Substitutions in a minibinder against a bacterial AAA family ATPase

The starting design is a helical minibinder of 87 residues, modelled against a mostly helical surface of its target, a bacterial AAA family ATPase.

Starting design: SDPYSLNDKEFIDALVELKAAAANDPDVGGEQRAANAAMLLELALDFMQGGDDFEGFFDDAKRILYAWRHGKISKAETIARLRRLMQ

Target: MTGNLIVVTGTTGSGKTTTCREFIDRHDDPWLHFGADNALGTLMSRKFVDGGARCDEGVCIEPADADDPDSPYELKLGAVGMPVIHAMHRMIAAALDFGMNIITDHVTTMNPPILEDCVRVLHGYPVLFVALKPPPEILDARIDGRLEDVARVVGMEQAKVTNERTRRGSQSIGREIYSHDCFDLVLDTGKLSPAEVAQAIAQRQRMGPGEGFGRLAGRFGVAG

Predicted starting complex, target first:
């Protein structure tokens, strides 16, 4: 017996991690939270993560054109980072093979091809693909909400520079996450509380797996 | 929930407090005080960028600061743990 998988995706500020924690806390049955976004940022030494001296080998968010400060930001995975992503998908598969139910918050981008490997490895399991998609103005307000607090530590000038970088990164990543129509459930976390989001996910999951990963497998040519 | 951790507001409050305490520590030389301050500034900037996508790293930082605020570890040990976490 294989376990069930829920993949929860969305940008920074969409509420992915909070939703996963609320889901497992409310559920009567054992569901395990595999924090894929957190693992990507913590399994590697900080030098390989955004802001680190060698983040280009791991994971970083930078302008597409270093000579154009207005160019869109990109999430980039290097020679250390991409294998970590691949390993995480296979760790999830192993847990499912043992009959464990998994909920994972993940950054399922088209570019870099995180979604493609995720689908390649996991489309054969009972998967529900969920997107959390608050309105853009709600995302901006959530990102801006930390500005004053952080400015108490670093000063307003540095806080504003970092805030702008964060907002641009979130916009760029969002374009790569939401650019398809293969989600089984799309929830507006600007309208729904974390408890309401978790309840909606649980109610949908009880109806069985979704079709989203199967449709994506067809588009990627991995289903054959 | 974690009863031995801090929420986001408490985390920032603790950073402000630790920064102030570290800036005037008579047991630490001026160069080391500056290095400690820079590390704490870096931690705050990382927090702003992290959102809910980096919660595990900040879970550890929040537990360290909780321990300090509740007198379980010294200021020096707190700074040492945060520095190790940030490497």
């Amino acid at each position: 017996m294989t376990g069930n998988l829920i993949v929860v995706t969305g940008t920074t500020g969409s509420g992915k991690t909070t939703t996963c924690r609320e889901f497992i806390d409310r559920h009567d049955d054992p569901w395990l939270h595999f924090g894929a976004d957190n693992a990507l940022g913590t399994l590697m030494s900080r030098k390989f993560v955004d802001g680190g001296a060698r983040c280009d080998e791991g994971v970083c968010i930078e302008p597409a054109d270093a000579d154009d400060p207005d160019s869109p930001y990109e999430l980039k995975l290097g020679a250390v980072g991409m294998p970590v992503i691949h390993a995480m998908h296979r760790m999830i598969a192993a847990a499912l093979d043992f009959g464990m139910n998994i909920i994972t918050d993940h950054v399922t981008t088209m570019n870099p091809p995180i979604l493609e490997d995720c689908v390649r490895v996991l489309h054969g399991y009972p998967v529900l693909f969920v997107a959390l998609k608050p309105p853009p103005e709600i995302l901006d307000a959530r990102i801006d909400g930390r500005l004053e607090d952080v400015a108490r530590v670093v000063g307003m000038e540095q806080a504003k520079v970092t805030n702008e970088r964060t907002r641009r990164g979130s916009q760029s990543i969002g374009r790569e996450i939401y650019s398809h129509d293969c989600f089984d459930l799309v929830l507006d976390t600007g309208k729904l509380s974390p408890a309401e989001v978790a309840q909606a996910i649980a109610q949908r999951q009880r109806m069985g797996p979704g079709e989203g990963f199967g449709r994506l497998a067809g588009r990627f040519g991995v289903a054959g | 929930s974690d009863p031995y951790s801090l929420n986001d507001k408490e985390f920032i409050d603790a950073l402000v407090e630790l920064k102030a305490a570290a800036a005037n520590d008579p047991d630490v030389g001026g160069e080391q005080r500056a290095a400690n301050a820079a590390m704490l500034l870096e931690l705050a900037l990382d927090f702003m960028q992290g959102g809910d996508d980096f919660e595990g790293f900040f879970d550890d930082a929040k537990r360290i600061l909780y321990a300090w605020r509740h007198g379980k570890i010294s200021k020096a040990e707190t700074i040492a743990r945060l520095r190790r976490l940030m490497q």

Binder helix 1 lies along target D149 to V153, and helix 2 sets L45 and M48 against a patch that includes target V150, V154 and T162. The following loop reaches target T12 and K16, while E55 and D59 in helix 3 form salt bridges with target R21. Target residues are always marked as such; all others are the binder's. Every structure and outcome here comes from computed predictions of the interface, not from measurement.

1. Would you expect V16->E to loosen this binder's hold on the target? No, the predicted hold is about the same. In helix 1, valine rests against target R152. Glutamate keeps that contact and adds a salt bridge, whose benefit may be offset by the cost of taking charges out of water. The starting design remains the incumbent, the best design so far.

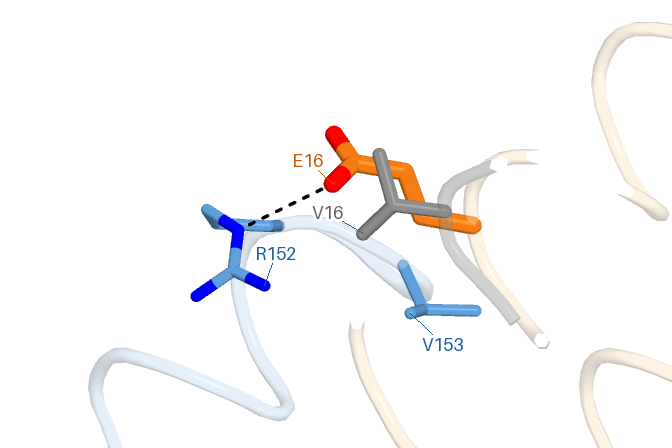
V16->E beside target R152 and V153, with the old side chain gray, the new one orange and target residues blue. The close-ups each come from a single predicted structure, whose polar contacts are dashed; the text goes by what most predictions agree on, which may be fewer bonds.

2. Is L41->S likely to be harmful to binding? No, it is predicted to be beneficial. Leucine in helix 2 packs against target V153 and V154, which serine only grazes. Less packing does not explain a gain, but a polar residue may suit this site, and an unfavorable approach of K9 to target R152 also disappears. S41 is carried forward.

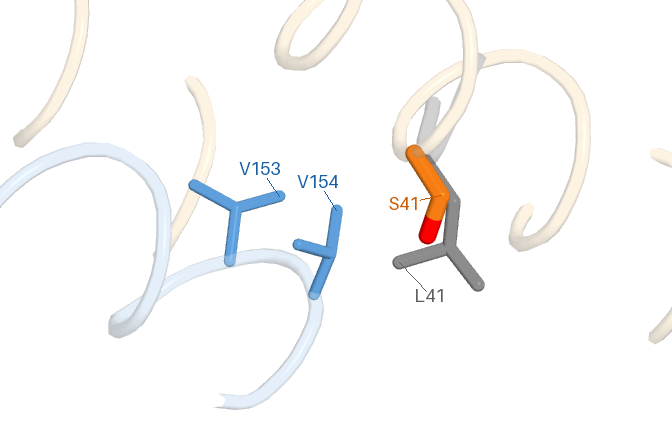
L41->S with target V153 and V154.

3. Does L40->F reduce the binder's affinity for the target? No, predicted affinity stays much as it is. Both side chains at this helix 2 position merely brush target V153, so the ring finds little new surface to cover. The incumbent keeps L40.

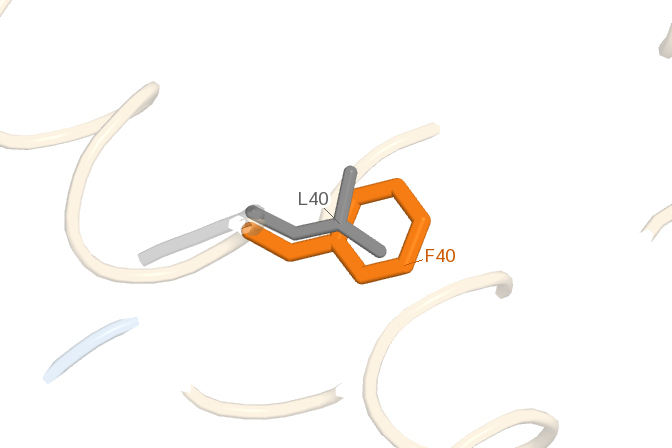
L40->F, with no target residue near enough to draw.

4. Would swapping the incumbent for the E55->Q variant improve our hit against the target? Yes, a large predicted improvement. Glutamate in helix 3 touches target T17 and forms a salt bridge with target R21. Glutamine keeps the former contact and hydrogen-bonds to target T18 and R21. An amide can both donate and accept hydrogen bonds, which may fit this polar site better. Elsewhere, Q49 gains a hydrogen bond to target D50, though E42 loses its salt bridge to target R46. Q55 joins the incumbent.

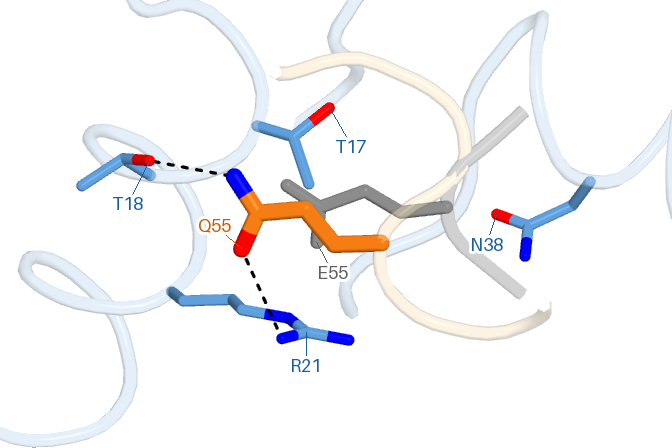
E55->Q among target T17, T18, R21 and N38.

5. What is your call on F57->V: keep, cut, or indifferent? Cut; predicted binding worsens sharply. Phenylalanine in helix 3 lies against target R46, whereas valine makes no lasting contact with the target. Aromatic rings pair well with arginine, and the shorter valine probably cannot reach it.

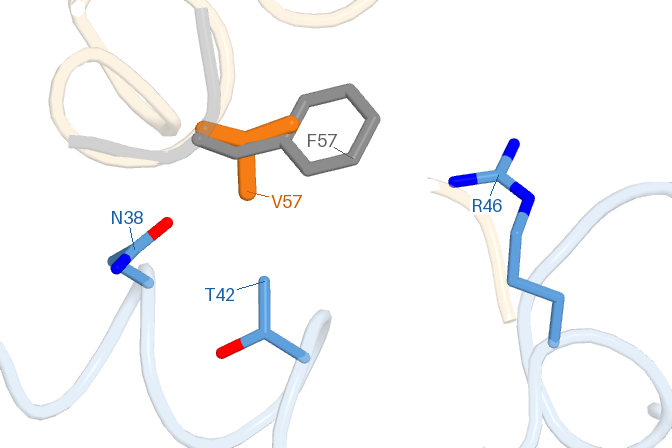
F57->V near target N38, T42 and R46.

6. Would you expect F54->K to loosen the binder's hold? Yes, the modelled hold loosens greatly. This loop phenylalanine covers target D37 and G41, and its backbone hydrogen-bonds to the aspartate. Lysine only skims target N38, and nearby Q49, G51 and D52 lose hydrogen bonds too. The ring may help seat the whole loop, and F54 stays.

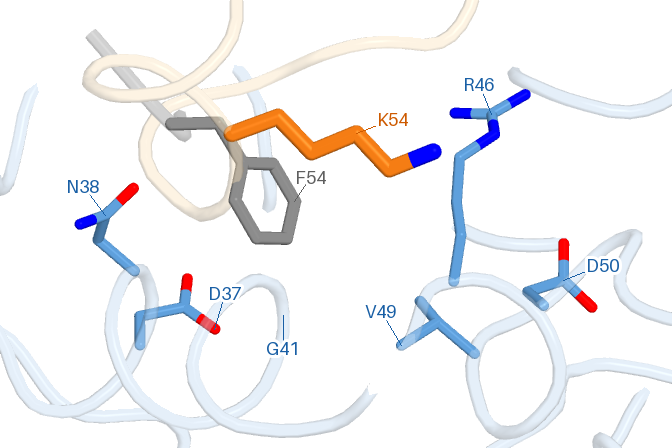
F54->K with target D37, N38, G41 and their neighbors.

7. Is S41->Q likely to harm binding? No, it is predicted to be neutral. Glutamine restores packing against target V154, which serine hardly reaches. Since this longer polar residue does as well as serine, leucine's drawback may be its hydrophobicity or branched shape rather than its size. The incumbent retains S41.

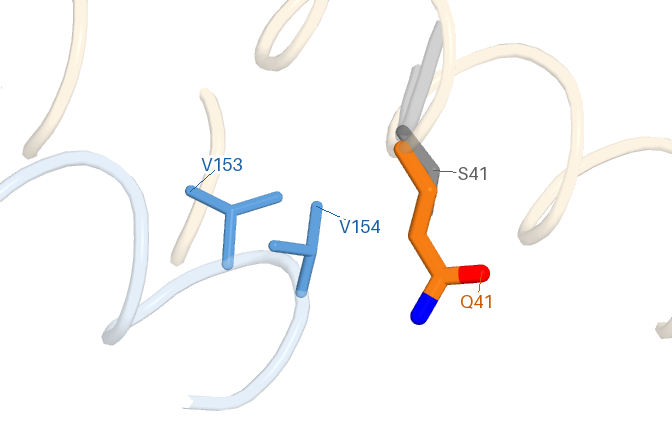
S41->Q next to target V153 and V154.

8. Does D8->W reduce the binder's affinity? Yes, it reduces predicted affinity severely. Aspartate in helix 1 forms a salt bridge with target R146. Tryptophan instead spreads over target R146, D149 and V150 and hydrogen-bonds to target D149, while F47 loses its packing and backbone hydrogen bond with target R146. The bulky ring may disturb how that arginine meets helix 2, and D8 stays.

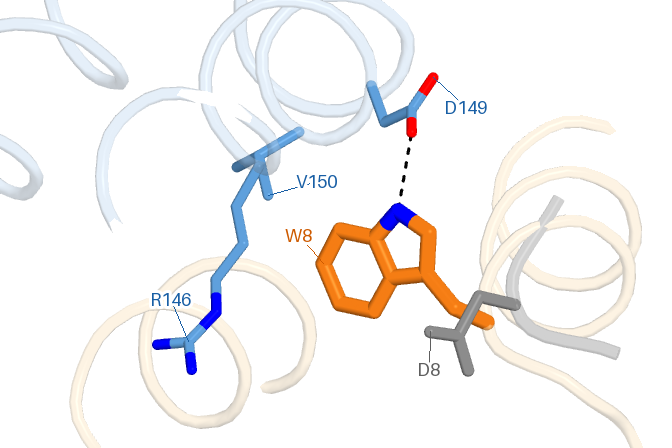
D8->W alongside target R146, D149 and V150.

9. Would swapping the incumbent for the variant with M48->Q, G50->F and D60->E improve our hit? No, it is predicted to be a lateral change. In helix 2, Q48 gives up methionine's packing against target L147 and N163 but hydrogen-bonds to the backbone of target A159. F50 only grazes target D50, and position 60 in helix 3 has no stable target contact with either residue. Gains and losses may cancel, and none of the substitutions is adopted here.

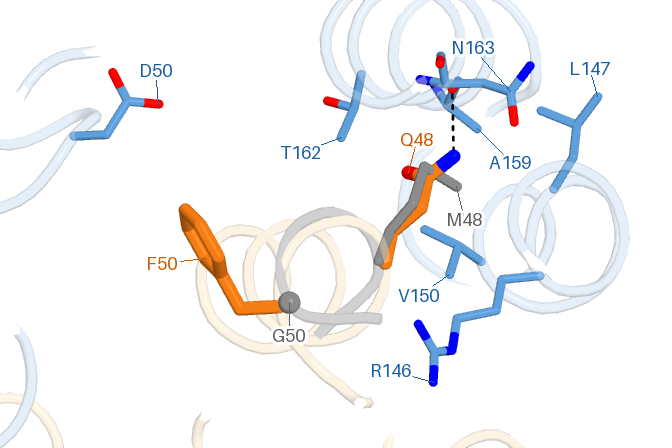
M48->Q and G50->F with target residues including D50, L147, A159 and N163.

10. What is your call on D46->F, M48->Q and G50->F together: keep, cut, or indifferent? Keep; predicted binding improves. Position 46 in helix 2 trades a salt bridge with target R46 for packing against target V49. F50 now rests on target D50 and I61, and Q48 again bonds to the backbone of target A159. Comparison with trial 9 points to F46, perhaps working with F50 as a nonpolar surface, but D60->E is also absent, so the credit is uncertain. All three substitutions enter the incumbent.

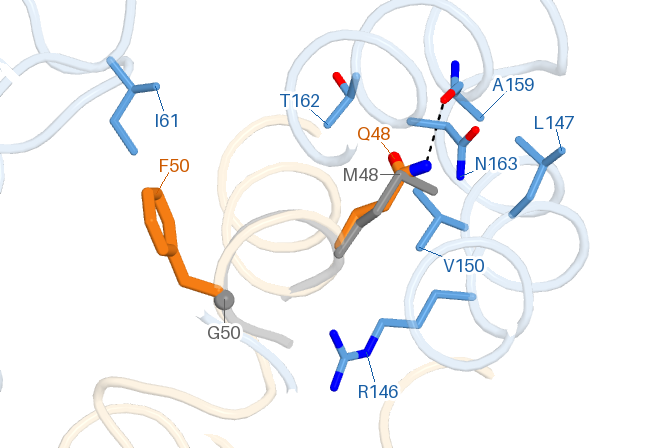
M48->Q and G50->F with target residues including I61, R146, V150 and A159.

11. Would you expect R63->K to loosen the hold on the target? No, the computed hold is essentially unchanged. Neither residue at this helix 3 position engages the target steadily, and the positive charge is conserved. R63 remains.

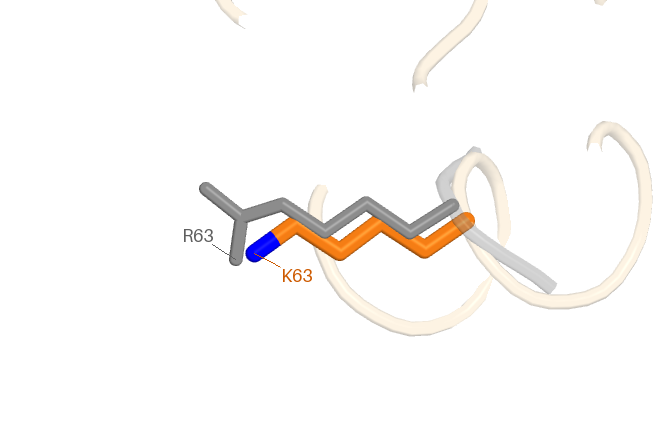
R63->K, with no target residue close enough to show.

12. Is V16->Q likely to be harmful to binding? No, the prediction is neutral. Valine in the incumbent touches target R152 and V153. Glutamine stays against the arginine and hydrogen-bonds to it but loses the other contact. As in trial 1, an added polar interaction here brings no clear gain, and V16 stays.

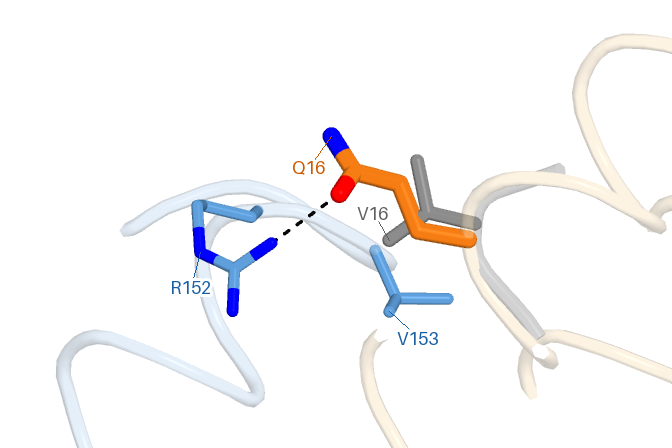
V16->Q beside target R152 and V153.

13. Do I12->Y, L45->Y and D59->W together reduce affinity? Yes, predicted affinity falls steeply. Y12 in helix 1 adds target V150 to isoleucine's contact with target D149, and Y45 in helix 2 meets the same residues as leucine. W59 in helix 3 forfeits the salt bridge to target R21 and finds no steady replacement. That loss or crowding by the tyrosines could be responsible, but the trial cannot separate them. The incumbent stands.

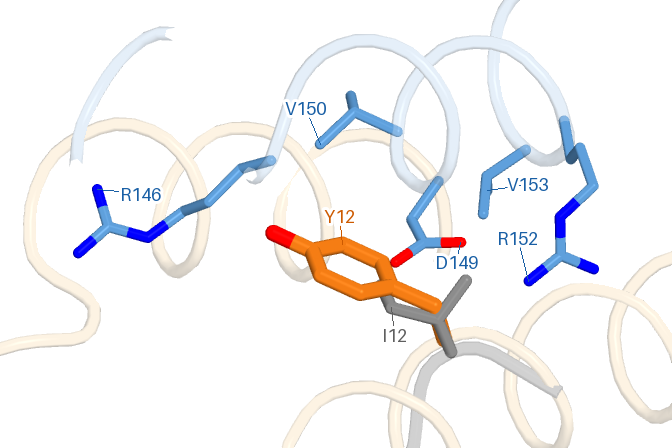
I12->Y near target D149, V150 and their neighbors.

14. Would swapping the incumbent for the D52->E variant improve our hit? No, the modelled change is lateral. Both acids at this loop position touch target G13 and form a salt bridge with target R146, so the extra length seems to matter little. D52 is retained.

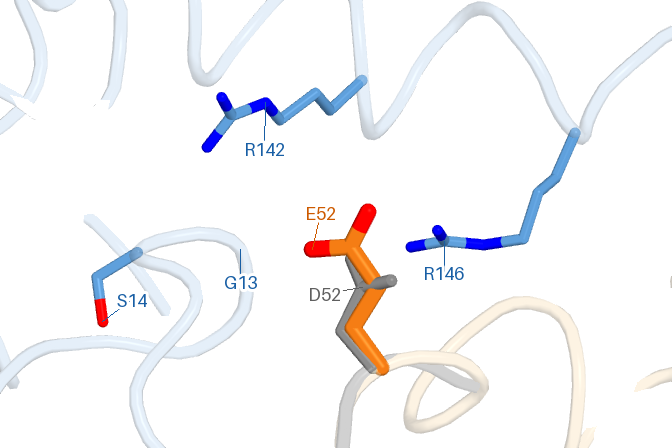
D52->E with target G13, S14, R142 and R146.

15. What is your call on K9->M, F54->M and Q87->H: keep, cut, or indifferent? Indifferent; predicted binding is flat. M9 removes a helix 1 positive charge from the vicinity of target R152, and terminal H87 shifts a backbone hydrogen bond from target R46 to target S45. M54 has fewer partners than phenylalanine but still covers target D37 and G41. Set against trial 6, this suggests that nonpolar packing matters at 54, although the other substitutions could mask a loss. The incumbent is unchanged.

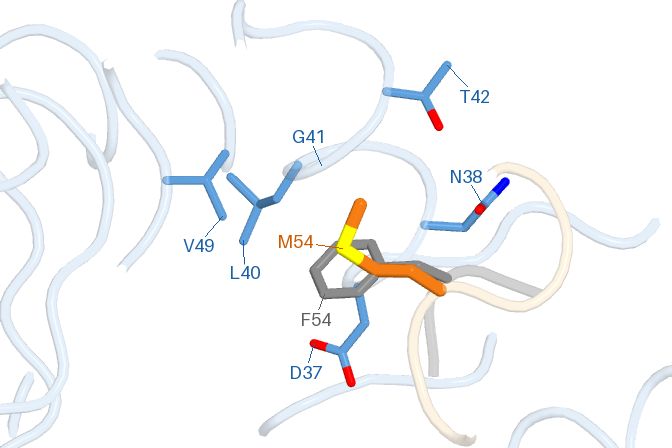
F54->M amid target residues including D37, L40, G41 and V49.

16. Would you expect Q48->Y, Q55->W and Q87->N to loosen the binder's hold? Yes, the predicted hold loosens. Y48 reaches further, to target I143, L147 and N163, and N87 adds a backbone hydrogen bond to target S45. W55 lies against target T17, R21 and H33 but lacks glutamine's hydrogen bonds to target T18 and R21. A cost from losing those bonds would fit trial 4, though no single substitution is isolated. None is carried forward.

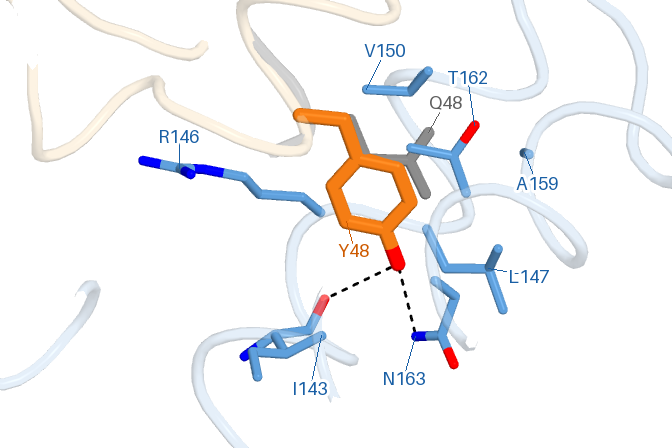
Q48->Y with target residues including I143, R146, L147 and N163.

17. Are K19->R, L45->H and D52->P likely to harm binding? No, together they are predicted to be neutral. R19 in helix 1 packs against target V153 instead of bonding to its backbone. H45 stays on leucine's patch and hydrogen-bonds to target Q158 and T162, while P52 touches target R146 without the salt bridge. These exchanges may balance, and the incumbent stays.

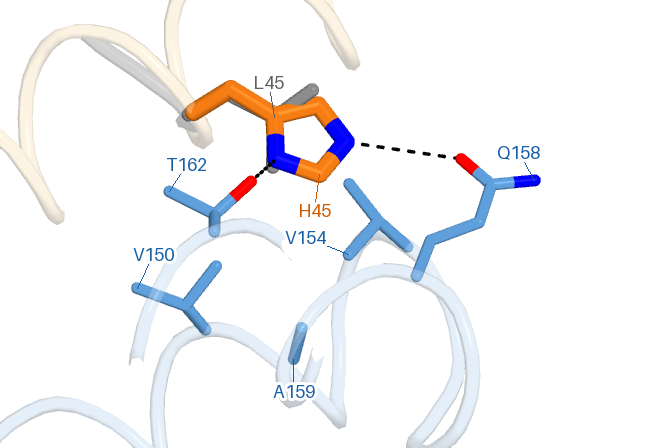
L45->H near target V154, Q158, T162 and their neighbors.

18. Does D52->F reduce the binder's affinity? No, it leaves computed affinity about as it is. Phenylalanine loses the salt bridge but lies against target G13, R142, I143 and R146, while D8 regains its own salt bridge to that last residue. These contacts may compensate, and the incumbent keeps D52.

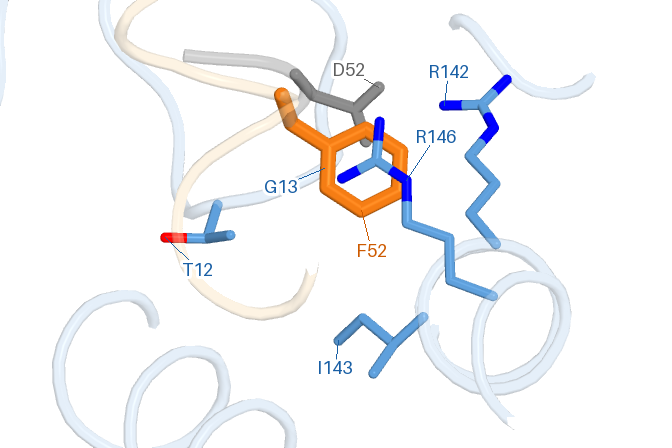
D52->F among target T12, G13, R142, I143 and R146.

The best design overall is the incumbent from trial 10, carrying L41->S, D46->F, M48->Q, G50->F and E55->Q. It is predicted to bind far better than the start, and its interface is modelled with confidence.

Final design: SDPYSLNDKEFIDALVELKAAAANDPDVGGEQRAANAAMLSELALFFQQFGDDFQGFFDDAKRILYAWRHGKISKAETIARLRRLMQ

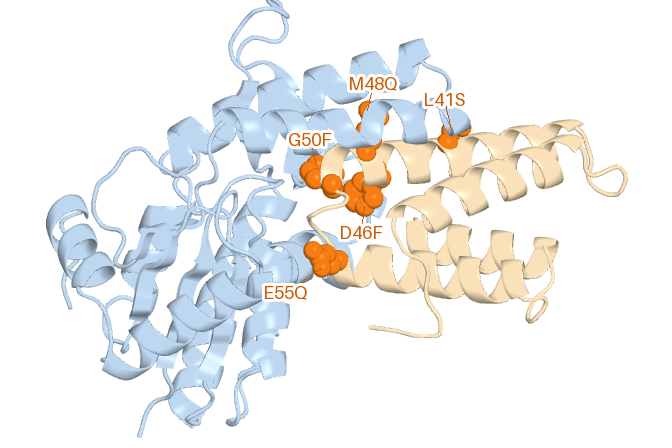
The whole final complex, with the target pale blue, the binder pale orange and side chains that differ from the start as orange spheres.

Against this target, the predictions favor an interface carried by helix 2, the following loop and the start of helix 3. The clearest preferences are glutamine at 55 for target T18 and R21, phenylalanine at 57 near target R46, and a large nonpolar side chain at 54 over target D37 and G41. In helix 2 they favor a polar residue at 41, and F46, Q48 and F50 as a set, with the rings on target V49 and I61. Positions 16, 40, 52 and 63 tolerate the substitutions tried.

The predictions argue against tryptophan at 8, lysine at 54 and valine at 57. Less specifically, they also disfavor the combinations that add bulky aromatics while giving up the polar contacts of Q55 or D59 with target R21, even where the new rings touch more of the target.